Researcher: The target is archaemetzincin from Haloarcula marismortui: MHVDIVPVGEVSAQVKREASDGLRSVYDCEVSMHEPQSIPAGAYDGDRDQYRAEEFIDLARRVGSGGKNIAITPKDLFYRRRNYVFGLAYLGGSGSVISTYRLQTSSDGGFSNRSAGEIFSQRVRKEVVHEVGHTLGLEHCDNKRCVMNFSPTVRQVDVKEVSLCGSCQRNVL

The starting design is a 70-residue minibinder: QDYVLVTIPIPPEPGDDENDVGDDARRYLVVLEDRRGDAAAISVYRKGRLRRVRDREEYERFLREYRRHQ

The two are predicted to dock like this:
């Protein structure tokens, strides 16, 4: 399996490294890191101060050459009338996107012995692995430690592992 | 057929407010949405669990909620 990572906008070296390392570690896949792309024309919604997630997916599909393409952006995303999304993926499809915009935010001021940078890096890795999991046909998992567990807040992202549980592994690996 | 998994925040049930705490107090619909925006399946996130909605009356109620967010 080959995954094309398409940075859109100003994506840090830290984010690029975590995305590629996470995918290689979990899926044992080949990864291509593409050159950064400009924000898609018409993606911005001025009333929301947010960007349309589907435009980033479409861009990643056009730039990528493999069967699985993931856009990564620091921009805040929405999909249709929803307030925001951390990411979006076509289930069993070829396109996905994640946003790092809201992964930097503490959900409840929790206490941790890890640095904010380590927490952010882990959130990026988990969200990338999660959305690519959807493109492989994985739905949400009931195991709260599985990366495929539904995690609508960063707190819930923080409590799960980056790895697939045994059941999810059997479905894709 | 391309499907997308869409998350929609929804209000708490009237009888649930006093028992819900933290991040698990929030409720969501997770909708398997086709290219036209029609729901192929609806799941509800409540009290830390995601459940596929199979009851017809419950499904129609959540379908109306989903349509309000389109």
């Amino acid at each position: 399996m080959h995954v094309d990572i398409v940075p859109v906008g100003e994506v840090s070296a830290q984010v690029k490294r975590e995305a590629s390392d996470g995918l290689r570690s979990v899926y044992d896949c080949e990864v291509s890191m593409h050159e950064p792309q400009s924000i898609p024309a018409g993606a911005y919604d001025g009333d929301r101060d947010q960007y349309r997630a589907e435009e980033f997916i479409d861009l990643a599909r056009r730039v990528g050459s493999g069967g699985k393409n993931i856009a990564i952006t620091p921009k805040d995303l929405f999909y249709r009338r929803r307030n925001y999304v951390f990411g979006l993926a076509y289930l069993g499809g070829s396109g996905s996107v994640i946003s790092t915009y809201r992964l930097q935010t503490s959900s409840d001021g929790g206490f941790s012995n890890r640095s904010a940078g380590e927490i952010f890096s882990q959130r990026v890795r988990k969200e990338v692995v999660h959305e690519v999991g959807h493109t492989l046909g994985l739905e949400h998992c009931d195991n709260k430690r599985c990366v495929m567990n539904f995690s609508p807040t960063v707190r819930q992202v923080d409590v799960k592992e980056v790895s697939l549980c045994g059941s999810c592994q059997r479905n894709v690996l | 057929q391309d499907y997308v998994l869409v998350t929609i925040p929804i209000p708490p049930e009237p009888g649930d407010d006093e028992n819900d705490v933290g991040d698990d107090a929030r409720r969501y619909l997770v909708v398997l949405e086709d290219r036209r925006g029609d729901a192929a399946a609806i799941s509800v996130y409540r009290k830390g669990r995601l459940r596929r909605v199979r009851d017809r009356e419950e499904y129609e109620r959540f379908l109306r909620e989903y349509r309000r967010h389109q």

Where do they meet?

Modeller: The binder's first strand lies against target Tyr79, Arg82, Leu88, Tyr90, His134 and Phe150, with other strands and loops adding contacts. None of these binders has been made or assayed; structures and outcomes alike are predictions. Each variant is compared with the parent, the best design so far.

Researcher: Would you expect Val4Phe with Val30Thr to help the binder engage? Val4 touches target Tyr79, Leu88 and Tyr90, and Val30 touches target Phe150.

Modeller: No, the pair is predicted to hinder engagement. Phe4 adds target Ile57 and Ala89, while Thr30 still meets Phe150. The larger ring may fit awkwardly, or threonine's hydroxyl may suit an aromatic neighbour poorly; the effects cannot be separated.

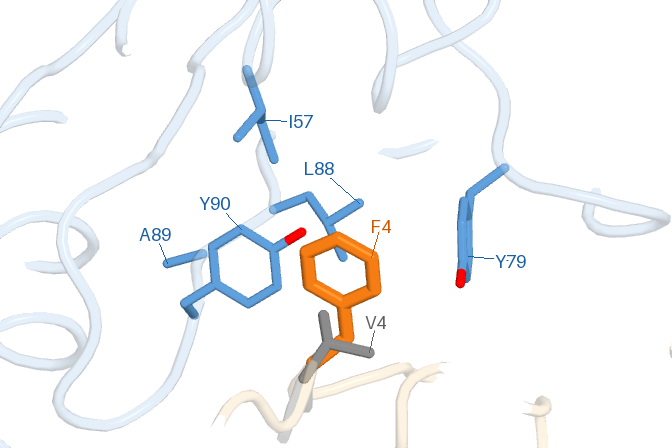
Val4Phe, with the old side chain gray, the new orange, and target Ile57, Tyr79, Leu88, Ala89 and Tyr90 blue. The close-ups each come from a single predicted structure, whose polar contacts are dashed; the text goes by what most predictions agree on, which may be fewer bonds.

Researcher: How would you classify Ile8Trp, Val30Thr and Gly48Trp together? Ile8 rests on target Arg82, Val30 on target Phe150, and Gly48's backbone hydrogen-bonds to target Lys144.

Modeller: Strongly affinity-reducing, by prediction. No reliable bound arrangement emerges. Either tryptophan could crowd the interface, and losing glycine could strain its loop.

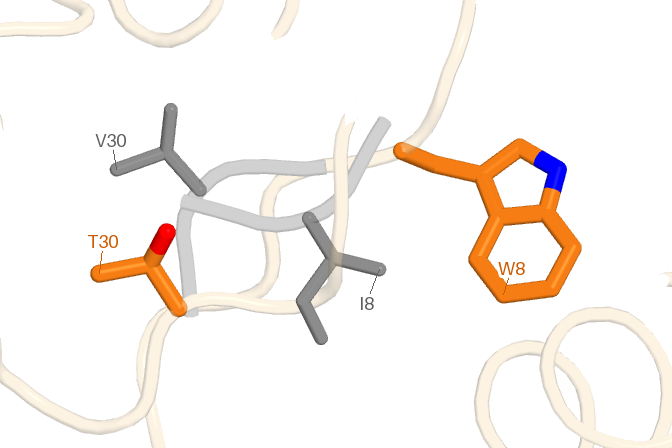
Val30Thr and Ile8Trp, with the old binder overlaid on the new pose and no target residue near enough to draw.

Researcher: Suppose we swap in Asp34Gln, at a loop residue that grazes target Arg80. Is that an upgrade?

Modeller: More of a wash for predicted binding. Gln34 makes no lasting target contact, which suggests this side chain contributes little.

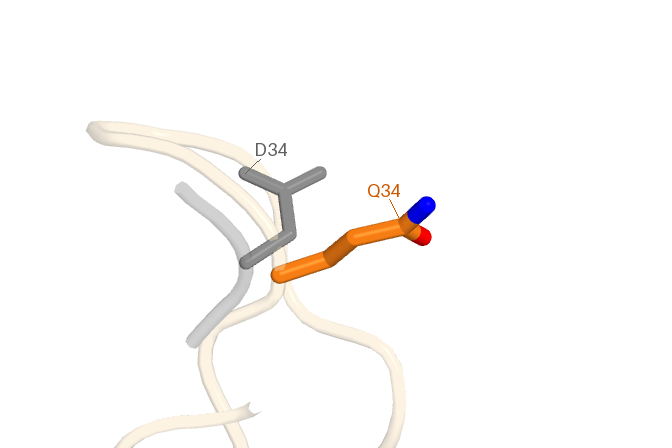
Asp34Gln, with no target residue near enough to draw.

Researcher: Its neighbour Arg35 also brushes target Arg80. Is Arg35Gln better, worse or equivalent?

Modeller: Equivalent, as modelled. Gln35 makes the same marginal contact, and removing a positive charge near that arginine brings no evident benefit.

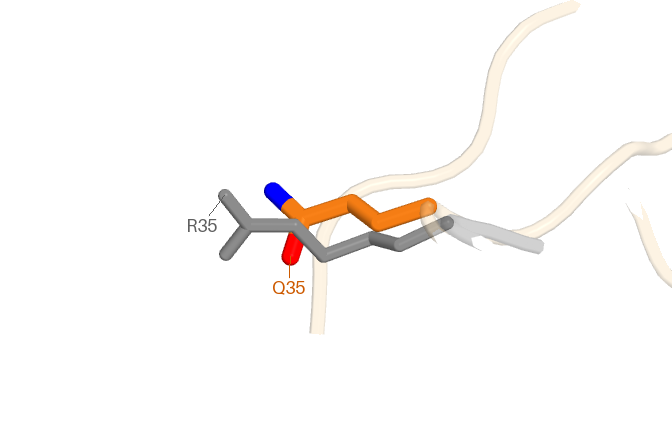
Arg35Gln, without any target residue in drawing range.

Researcher: How does Glu33Tyr affect the bound state? On the second strand, Glu33 forms salt bridges with target Arg80 and Arg82 and hydrogen-bonds to target Tyr79.

Modeller: The predicted complex is greatly destabilised, and the binder cannot be placed reliably. Those arginines probably need a negatively charged partner, though tyrosine's bulk may also interfere.

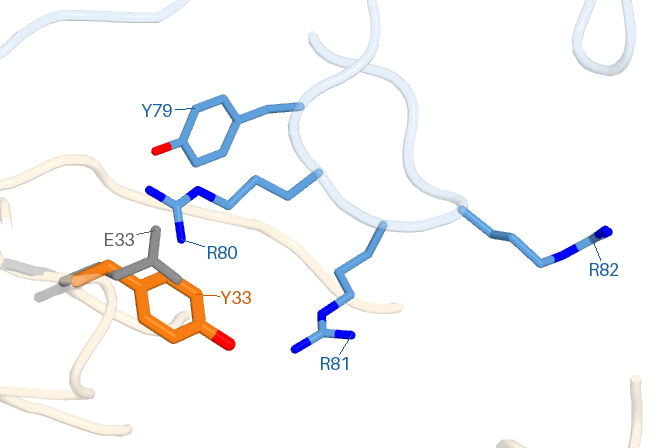
Glu33Tyr with target Tyr79, Arg80, Arg81 and Arg82.

Researcher: Would you expect Leu5Phe to help? Leu5, on the first strand, lies against target His134.

Modeller: Yes, predicted engagement improves greatly, and this becomes the parent. Phe5 keeps that contact and also reaches target Leu91, Glu139 and His140. Its broad, flat ring probably fills the space beside the histidines better than leucine does.

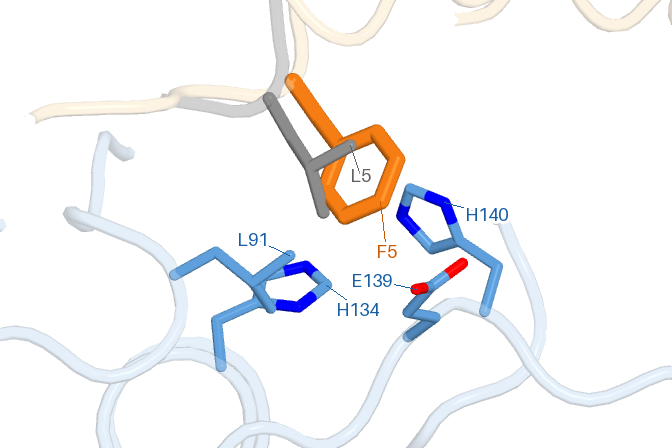
Leu5Phe with target Leu91, His134, Glu139 and His140.

Researcher: Classify Arg26Leu in a loop, combined with Glu57Arg and Glu60Arg in the helix. None of the old residues touches the target consistently.

Modeller: Neutral for predicted affinity. Leu26 only skims target Pro152, Thr153 and Gln156, and the new arginines find no steady partner, probably explaining why even charge reversals matter little.

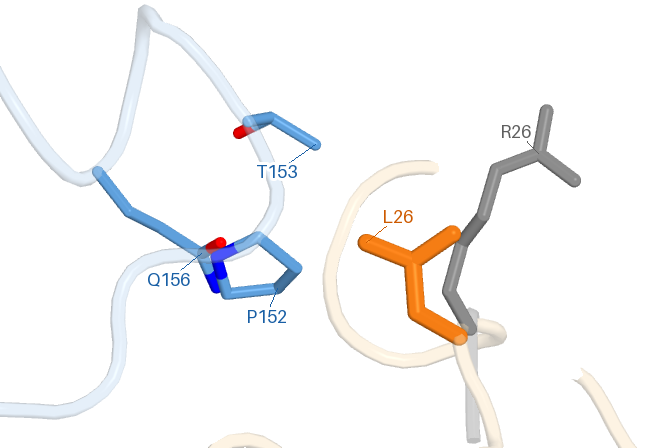
Arg26Leu with target Pro152, Thr153 and Gln156.

Researcher: Would Thr7Ser be an upgrade? Thr7, on the first strand, sits against target Phe150.

Modeller: No, computed binding stays about the same. Ser7 keeps the contact, so threonine's methyl group seems dispensable.

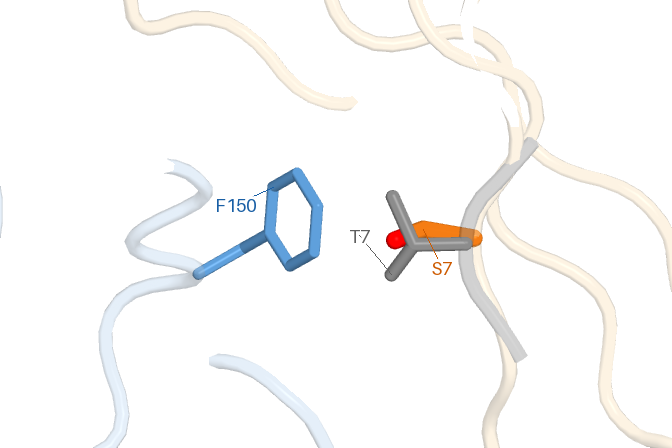
Thr7Ser with target Phe150.

Researcher: Evaluate Arg26Leu with His69Gln. Arg26 has no steady partner, while His69, in the helix, makes a backbone hydrogen bond with target Arg82.

Modeller: A slightly better predicted binder, and both replacements carry forward. Leu26 again skims the target, Gln69 merely brushes target Arg81, and binder Asp23 loses its hydrogen bond to target Thr153. These contacts do not explain the gain.

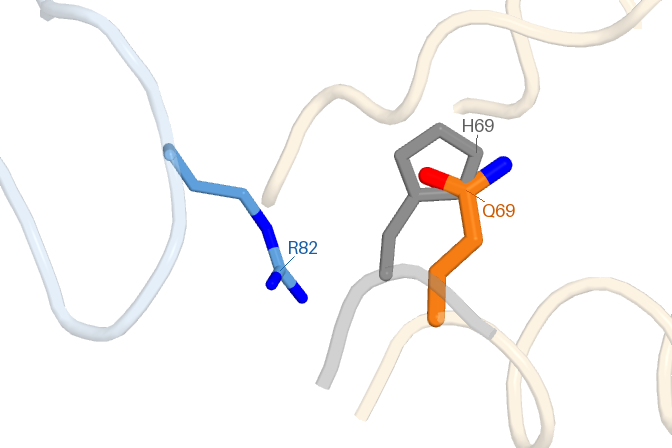
His69Gln with target Arg82.

Researcher: What do Asp2Glu, Thr7Ser and Asp24Ala do to the bound state? Loop residue Asp2 touches target Tyr90, Thr7 touches target Phe150, and Asp24, in another loop, has no lasting contact.

Modeller: It is predicted to be slightly stabilised, so all three join the parent. Glu2 keeps its contact and adds a salt bridge to target Arg61, Ser7 stays against Phe150, and Ala24 remains unengaged. Glutamate's longer reach may help, but it is not isolated here, and Asp2 forms that bridge in the neutral variant with the helix charge reversals.

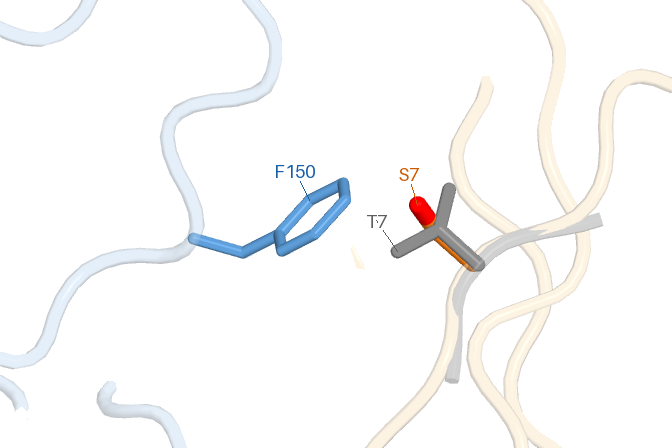
Thr7Ser in this combination, with target Phe150.

Researcher: How would you classify Val6Asp with Tyr66Asp? First-strand Val6 nestles against target Tyr79 and Arg82, and Tyr66, in the binder's helix, just reaches that arginine.

Modeller: Predicted affinity falls sharply. Asp6 keeps both neighbours and even forms a salt bridge with Arg82, while Asp66 grazes target Arg81. Stripping water from Asp6 may cost more than the bridge repays, and aspartate suits strands poorly. Losing Tyr66 could also contribute.

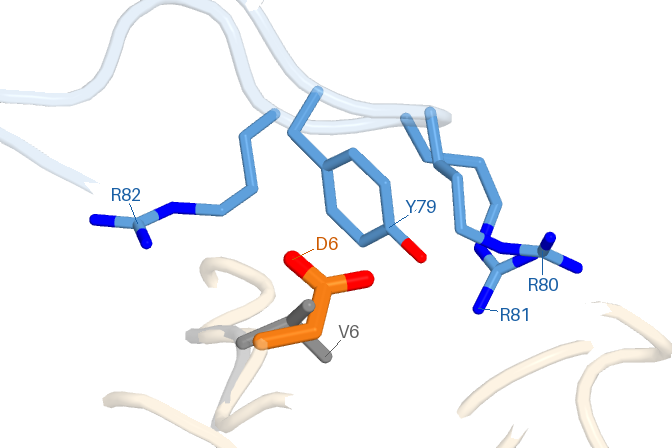
Val6Asp with target Tyr79, Arg80, Arg81 and Arg82.

Researcher: Suppose we swap in Gln1Asn, at a terminus with no steady hold on the target. An upgrade?

Modeller: No, a wash in the prediction. Asn1 is equally unengaged, so shortening the side chain probably matters little.

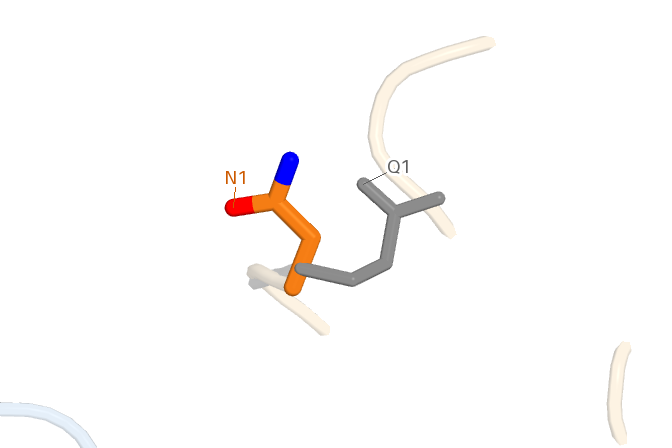
Gln1Asn, with no target residue close enough to show.

Researcher: Evaluate Glu2Asp, Val4Phe and Phe5Leu together. Glu2 meets target Arg61 and Tyr90; Val4 meets target Tyr79, Leu88 and Tyr90; Phe5 meets target Leu91, His134, Glu139 and His140.

Modeller: A far worse binder, as modelled. Asp2 loses the salt bridge, and Phe4 again adds target Ile57 and Ala89. Leu5 gains a backbone hydrogen bond with Ala89 but loses target Glu139 and His140. Given the effect of Leu5Phe alone, reversing it probably contributes, though the other replacements may too.

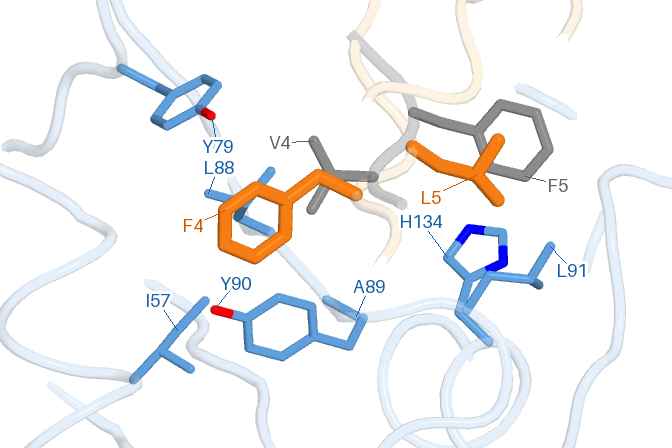
Phe5Leu and Val4Phe with target Ile57, Tyr79, Leu88, Ala89, Tyr90, Leu91 and His134.

Researcher: How do Glu2Asp, Phe5Thr and Val6Tyr affect the bound state? Glu2 and Phe5 start with those same contacts, and Val6 with target Tyr79 and Arg82.

Modeller: The computed complex is strongly destabilised. Asp2 keeps only glancing contacts, Thr5 retains just target His140, and Tyr6 trades target Arg82 for Arg80. Threonine is probably too small to stand in for the ring, although no single replacement can be assigned the loss.

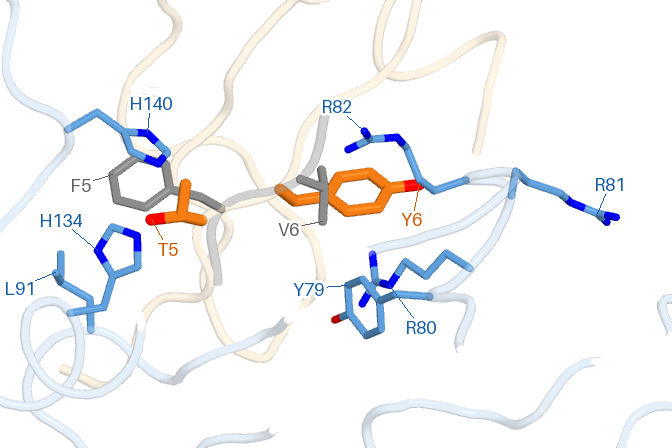
Phe5Thr and Val6Tyr with target Tyr79, Arg80, Arg81, Arg82, Leu91, His134 and His140.

Researcher: Which design ranks highest overall?

Modeller: The one carrying Asp2Glu, Leu5Phe, Thr7Ser, Asp24Ala, Arg26Leu and His69Gln. It has a confidently modelled interface and far better predicted binding than the start: QEYVFVSIPIPPEPGDDENDVGDAALRYLVVLEDRRGDAAAISVYRKGRLRRVRDREEYERFLREYRRQQ

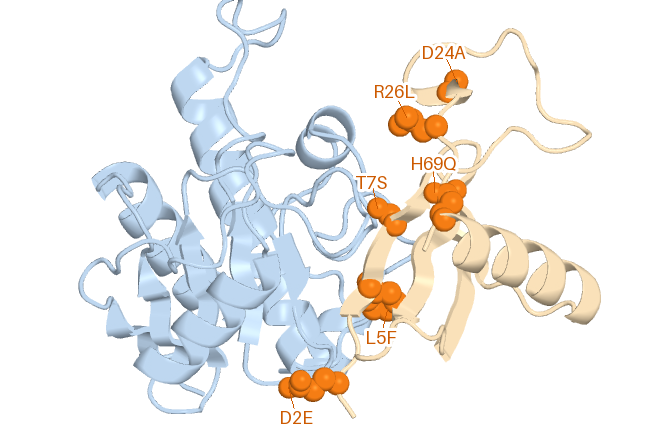
The whole final complex, with the target pale blue, the binder pale orange and side chains that differ from the start as orange spheres.

Researcher: What does this target want from a binder?

Modeller: The predictions most clearly favor phenylalanine at binder position 5, against target Leu91, His134, Glu139 and His140, and glutamate at 33, pairing with target Arg80 and Arg82.

On the weaker evidence of combined replacements, they favor keeping the binder's valines at 4, 6 and 30, isoleucine at 8 and glycine at 48, perhaps with glutamate at 2 facing target Arg61. Binder position 7 accepts serine or threonine, and 1, 34 and 35 tolerate the polar replacements tried.

Avoid shrinking residue 5 or putting a bulky neutral ring at 33, and be wary of larger rings at 4, 6, 8 or 48 and of charge at 6. An added contact, even a salt bridge, need not improve predicted binding.